# A nanobody against the ClpS adaptor

The target was ClpS, the ATP-dependent Clp protease adaptor, from a Phycisphaerales bacterium; the sequence may represent one domain. The site was a helical surface of methionines and other hydrophobic residues, interspersed with polar ones.

Target sequence: MPQDNESMPIDPPSFEESNETATATPELVEPIMDRLPPYAVLLHNDEVTDMLDVIETITDVTPLNRHRAVEVMLEAHMQGVSLVLTTHRELAELYMEQFESKGLTVTIEPAR

Starting nanobody: EVQLVESGGGLVQAGGSLRLSCVASGITIESHLMAWYRQPPGNERDWVATIFLDVPAYADSVKGRFTVSRDNAKNTLYLQMNSLEPEDTATYYCWDYNTKIWGQGTLVTVSS

Numbering runs sequentially along each chain, without an antibody scheme. All structures and binding outcomes here were predicted, and none was measured. Each mutant was made from, and compared with, the best design so far, called the template. Replacements are always in the nanobody.

## CDR1 and CDR2 on the helical face

The first mutant was Leu33→Tyr/Leu53→Val. Leu33, in CDR1, rested on the target's Met51 and Leu74, while Leu53, in CDR2, grazed its Leu52, Ile55, Arg66 and Val70. The modelled interaction became much weaker, and no reliable pose emerged. Either the bulkier tyrosine or the shorter valine could have disturbed the fit.

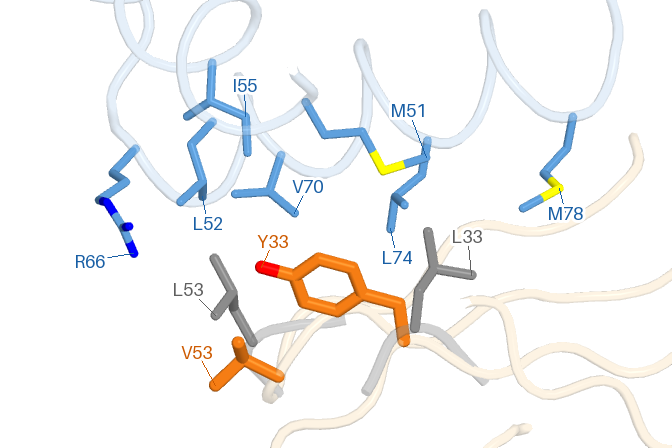
Leu33→Tyr/Leu53→Val laid onto the template's pose near target Met51, Leu52, Arg66 and Leu74, with old side chains gray, new ones orange and target residues blue. The close-ups each come from a single predicted structure, whose polar contacts are dashed; the text follows the consensus of the predictions, so the two can differ.

Leu33→Gln/Thr50→Arg changed the same CDR1 leucine and a CDR2 threonine lying against target Leu74 and Met78. This also greatly weakened the modelled interaction, leaving the nanobody's placement uncertain. Burying an amide and a charge against hydrophobic residues was probably costly, though their effects were not separated.

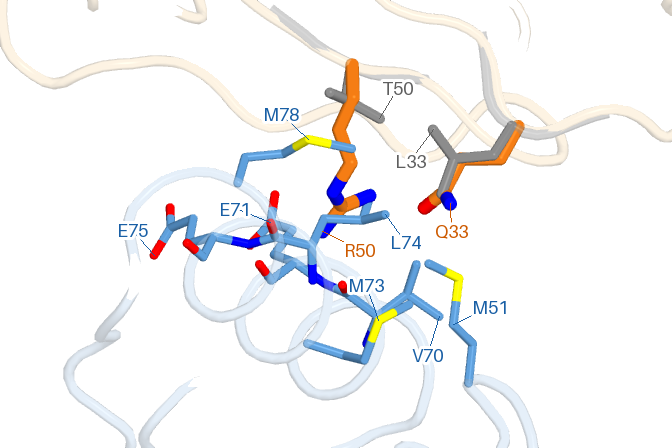
Leu33→Gln/Thr50→Arg laid onto the template's pose near target Met51, Leu74 and Met78.

Thr50→Trp/Pro56→Arg paired that threonine with a proline that brushed target Glu71. The modelled interaction was essentially unchanged, so the starting design remained the template. In a shifted pose, Trp50 met target Met51, Leu74 and His77, and Arg56 found no steady partner. The nanobody's Phe52 traded target Met73 and Leu74 for Val70, its Leu53 settled against Arg66, and its Tyr97 left His77 and hydrogen-bonded to target Asp50. Gains and losses apparently cancelled.

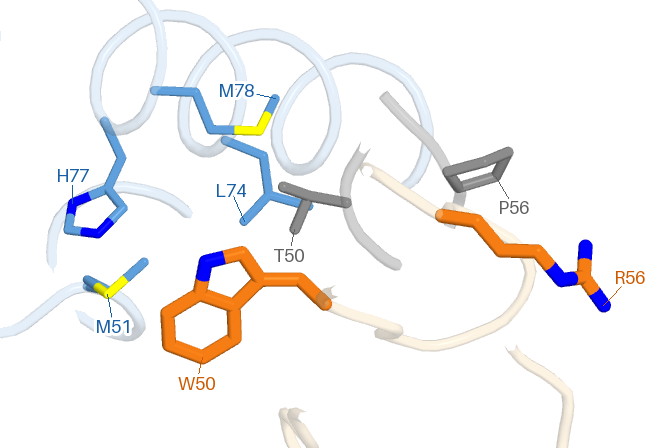
Thr50→Trp/Pro56→Arg with target Met51, Leu74, His77 and Met78.

## CDR3 and the edge of the site

In Ala59→Thr/Tyr97→Lys, the alanine had only skimmed target Gln79, and the CDR3 tyrosine had leaned on target Met51 and His77. The modelled interaction grew much stronger, and this mutant became the template. Both new residues kept their predecessors' contacts, while framework Tyr37 now reached target Met78. A flexible lysine may have let the nanobody seat better, but such similar contacts explain little.

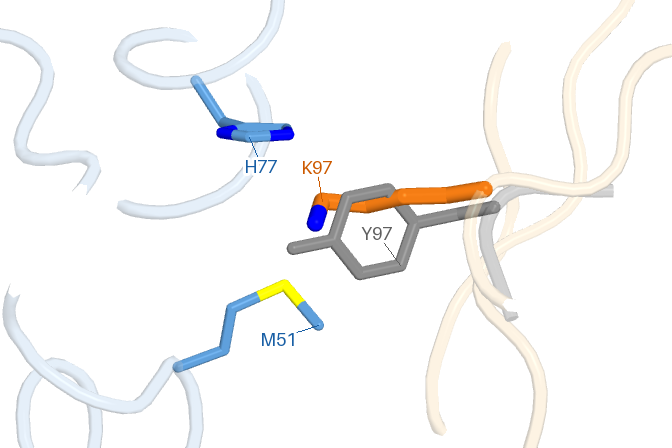
Tyr97→Lys with target Met51 and His77.

Thr59→Ala then reversed one of those replacements, at the light contact with target Gln79. The modelled interaction held level, and the template kept Thr59. Alanine skimmed the glutamine just as threonine had, which pointed to Lys97 as the source of the preceding gain.

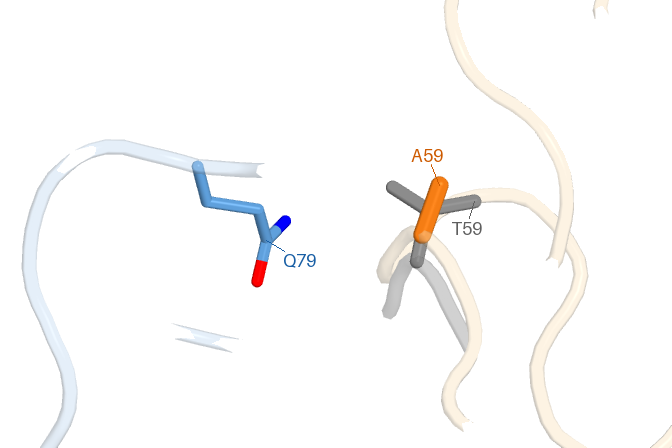
Thr59→Ala beside target Gln79.

## The surface around target Met51 and Leu74

Leu33→Val/Ala35→Lys altered the leucine on target Met51 and Leu74 and an alanine just within reach of target Met78. A far weaker modelled interaction followed, without a dependable pose. Valine may have fallen short of its partners, or the long, charged lysine may have lacked room.

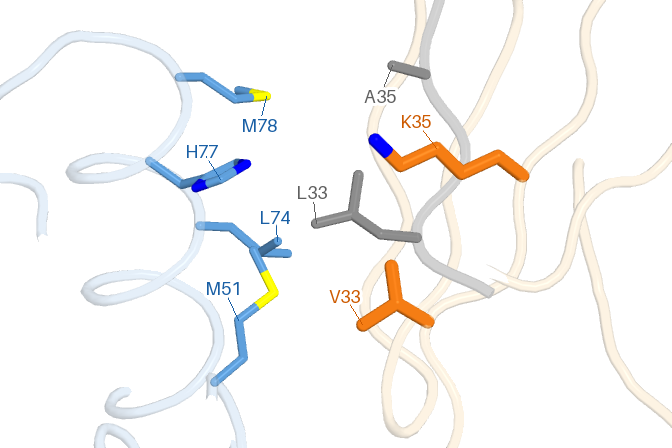
Leu33→Val/Ala35→Lys with target Met51, Leu74, His77 and Met78.

Phe52→Val replaced a CDR2 ring that, in this template, contacted target Met51, Leu52, Ile55, Met73 and Leu74. The modelled interaction weakened sharply, and the complex could not be placed with confidence. Valine was probably too small to cover this broad hydrophobic patch.

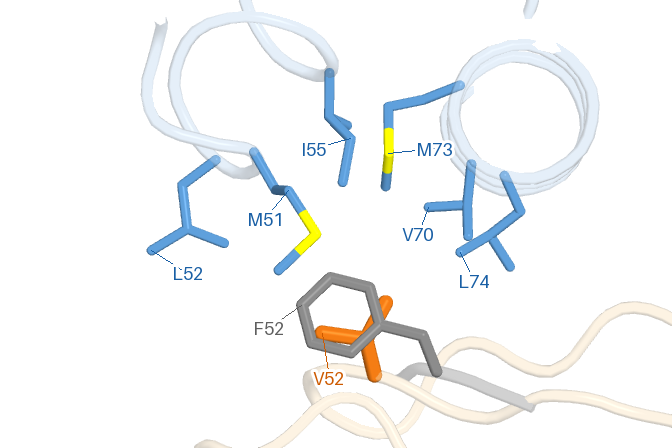
Phe52→Val with target Met51, Leu52, Ile55, Met73 and Leu74.

Phe52→Trp put a larger ring against that same patch. The modelled interaction strengthened, and Trp52 was carried forward. It touched the same target residues as phenylalanine, so the wider indole presumably covered them more completely.

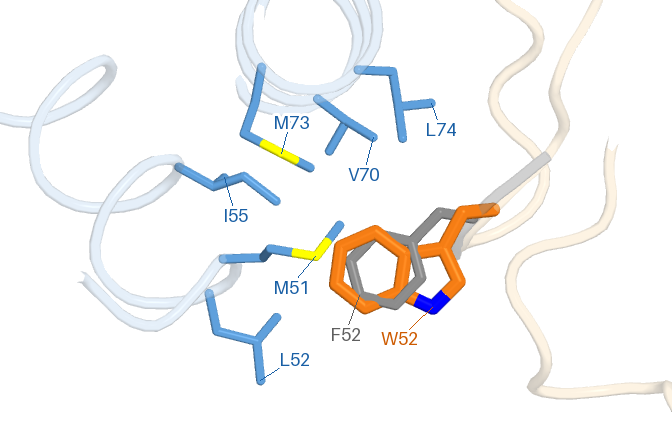
Phe52→Trp with target Met51, Leu52, Ile55, Met73 and Leu74.

Next came Thr50→Val/Lys97→Glu. The threonine now contacted only target Leu74, and the lysine lay along target Met51 and His77. With a stronger modelled interaction, this mutant took over as the template. Val50 reached both Leu74 and Met78, Glu97 exchanged the lysine's packing for a hydrogen bond to His77, and framework Trp47 gained a hydrogen bond to target Gln79. Swapping a hydroxyl for a methyl plausibly suited the nonpolar surface, as a carboxylate suited histidine, but neither replacement was tested alone.

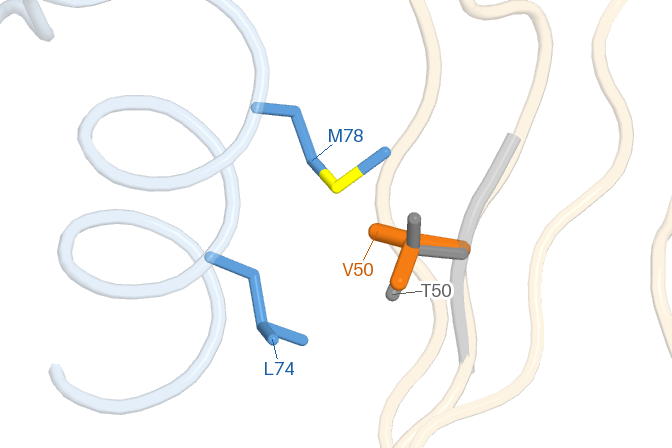
Thr50→Val with target Leu74 and Met78.

## CDR2 and its neighbours

Leu53→Gln changed the leucine that lightly touched target Leu52, Ile55, Arg66 and Val70. The modelled interaction became far weaker, with no trustworthy pose. Despite its slight contacts, leucine may have sheltered the edge of the hydrophobic patch in a way a polar amide could not.

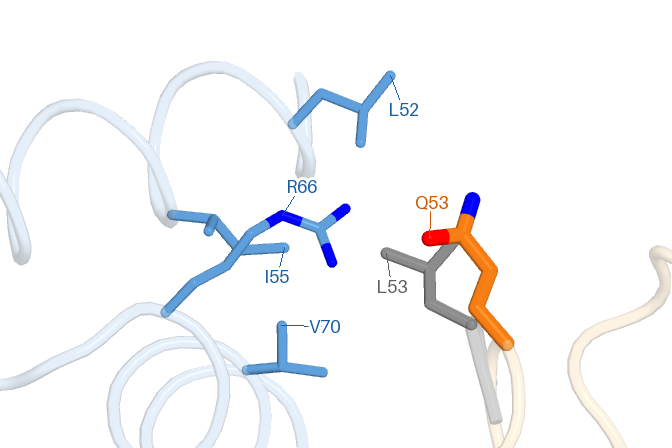
Leu53→Gln laid onto the template's pose near target Leu52, Ile55, Arg66 and Val70.

Trp52→Leu substituted an aliphatic side chain for the indole spanning target Met51, Leu52, Ile55, Met73 and Leu74. The result was a much weaker modelled interaction. The leucine retained only Leu74, suggesting that hydrophobicity was insufficient without a ring's breadth.

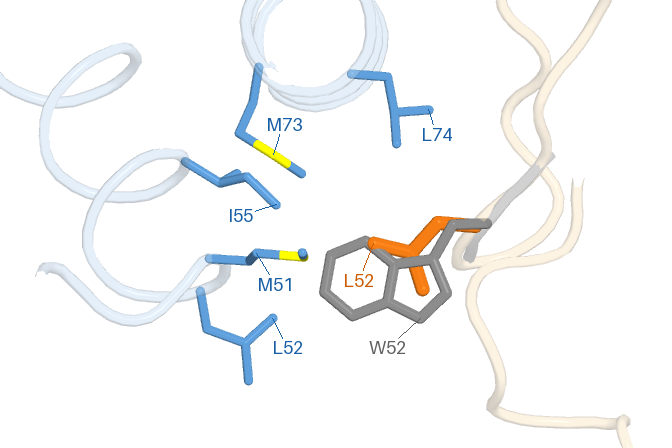
Trp52→Leu with target Met51, Leu52, Ile55, Met73 and Leu74.

Leu53→Tyr returned to the leucine bordering target Leu52, Ile55, Arg66 and Val70. Here too the modelled interaction weakened greatly. The nanobody adopted a different pose, with tyrosine against Arg66 alone. The original arrangement may have needed leucine's shape as well as its nonpolar character.

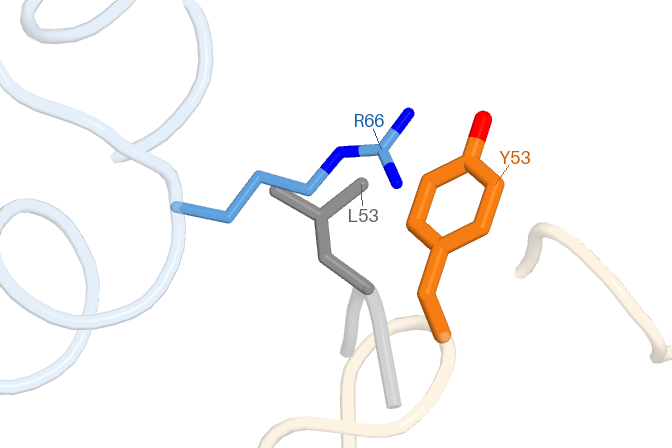
Leu53→Tyr beside target Arg66, with the template laid onto the mutant's pose.

Leu33→Phe/Trp52→Phe changed two residues that shared target Met51 and Leu74, the tryptophan also covering Leu52, Ile55 and Met73. The modelled interaction was weaker, though the drop was not severe. Phe33 added target His77 and Met78 to its contacts, while Phe52 lost Ile55. Since phenylalanine had already trailed tryptophan at position 52, that replacement could account for the decline, leaving the effect of Phe33 unresolved.

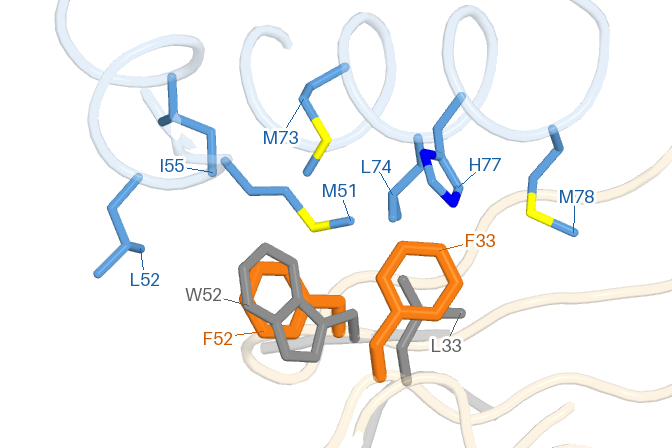
Leu33→Phe/Trp52→Phe with target Met51, Ile55, Leu74, His77 and Met78.

Trp52→Ile/Val55→Leu removed the indole from its hydrophobic patch and lengthened a valine seated on target His67, Val70 and Glu71. The modelled interaction fell away steeply, and no convincing pose remained. Losing the ring was probably enough, judging from valine and leucine at position 52, so little was learned about position 55.

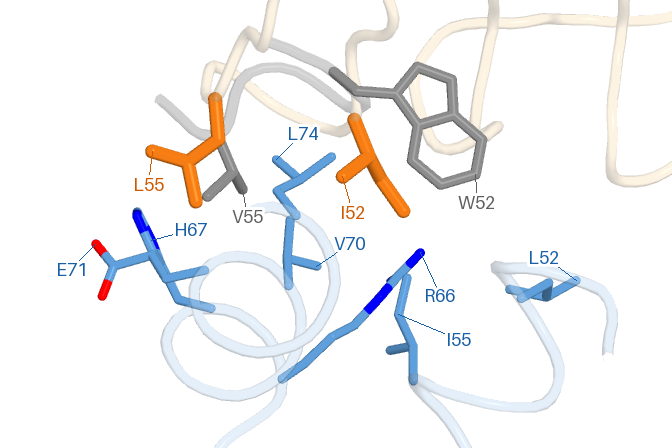
Trp52→Ile/Val55→Leu with target Leu52, Ile55, His67, Val70, Glu71 and Leu74.

Val50→Ile/Leu53→Asp enlarged the valine on target Leu74 and Met78 and put a charge where leucine had grazed target Leu52, Ile55, Arg66 and Val70. This mutant's modelled interaction was much weaker, and its pose unresolved. Aspartate beside the hydrophobic patch was the likelier cause, despite the nearby arginine, although isoleucine could have contributed.

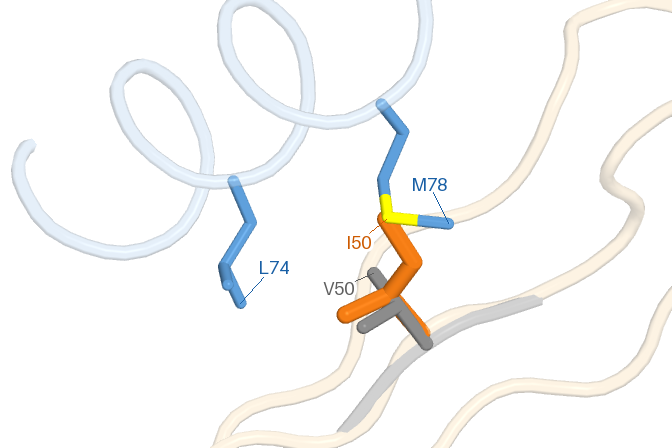
Val50→Ile laid onto the template's pose near target Leu74 and Met78.

Val50→Leu/Tyr58→Arg changed the same valine and a tyrosine in glancing contact with target Glu75. The modelled interaction weakened greatly. In a different pose, Leu50 only brushed target Met51, Val70, Met73 and Leu74, and Arg58 held no steady contact. Either replacement could have been responsible; bulk at position 50 was an incomplete explanation, because an earlier mutant had accommodated tryptophan there.

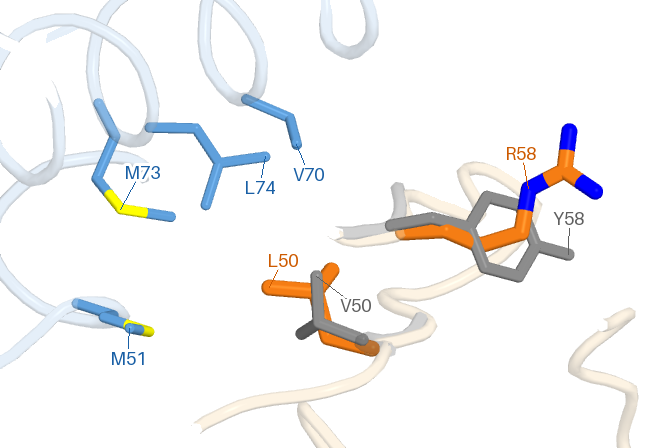
Val50→Leu/Tyr58→Arg near target Met51, Val70, Met73 and Leu74, with the template laid onto the mutant's pose.

## What the target asks of a binder

The best design was Thr50→Val/Phe52→Trp/Ala59→Thr/Tyr97→Glu relative to the start. Its modelled interaction was far stronger and its interface confidently predicted, though real binding remains unknown.

Final nanobody: EVQLVESGGGLVQAGGSLRLSCVASGITIESHLMAWYRQPPGNERDWVAVIWLDVPAYTDSVKGRFTVSRDNAKNTLYLQMNSLEPEDTATYYCWDENTKIWGQGTLVTVSS

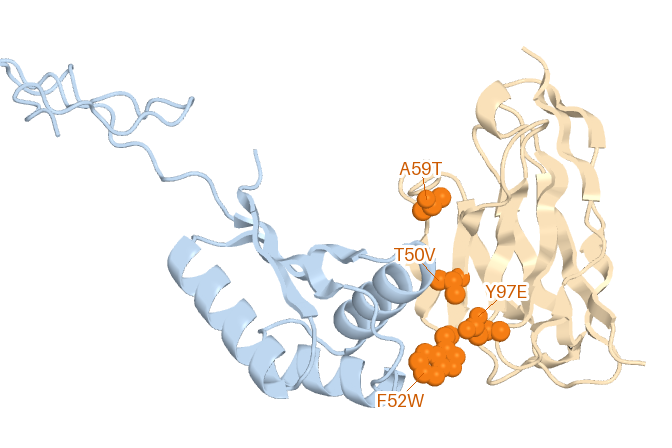
The whole final complex, with the target pale blue, the nanobody pale orange and side chains that differ from the start as orange spheres.

The predictions favored a broad aromatic at nanobody position 52, preferably tryptophan, over target Met51, Leu52, Ile55, Met73 and Leu74. Around it, the preferred design had nonpolar side chains: Leu33 and Ala57 on target Leu74, Val50 on Leu74 and Met78, Val55 on His67, Val70 and Glu71, and Leu53 at the patch's edge. Of these, Leu53 had the clearest support from single replacements.

The framework contributed too, with Tyr37 and Trp47 on target Met78, Trp47 hydrogen-bonded to Gln79, and Lys63 in a salt bridge with Glu75. At position 97, facing target His77, the predictions favored lysine over tyrosine, and then glutamate when paired with Val50. Position 59 accepted alanine or threonine equally.

The models argued against aliphatic residues at position 52 and against glutamine or tyrosine at 53. Charges introduced at 35, 50 or 53, beside the target's hydrophobic surface, also looked best avoided, though each was seen only alongside another replacement.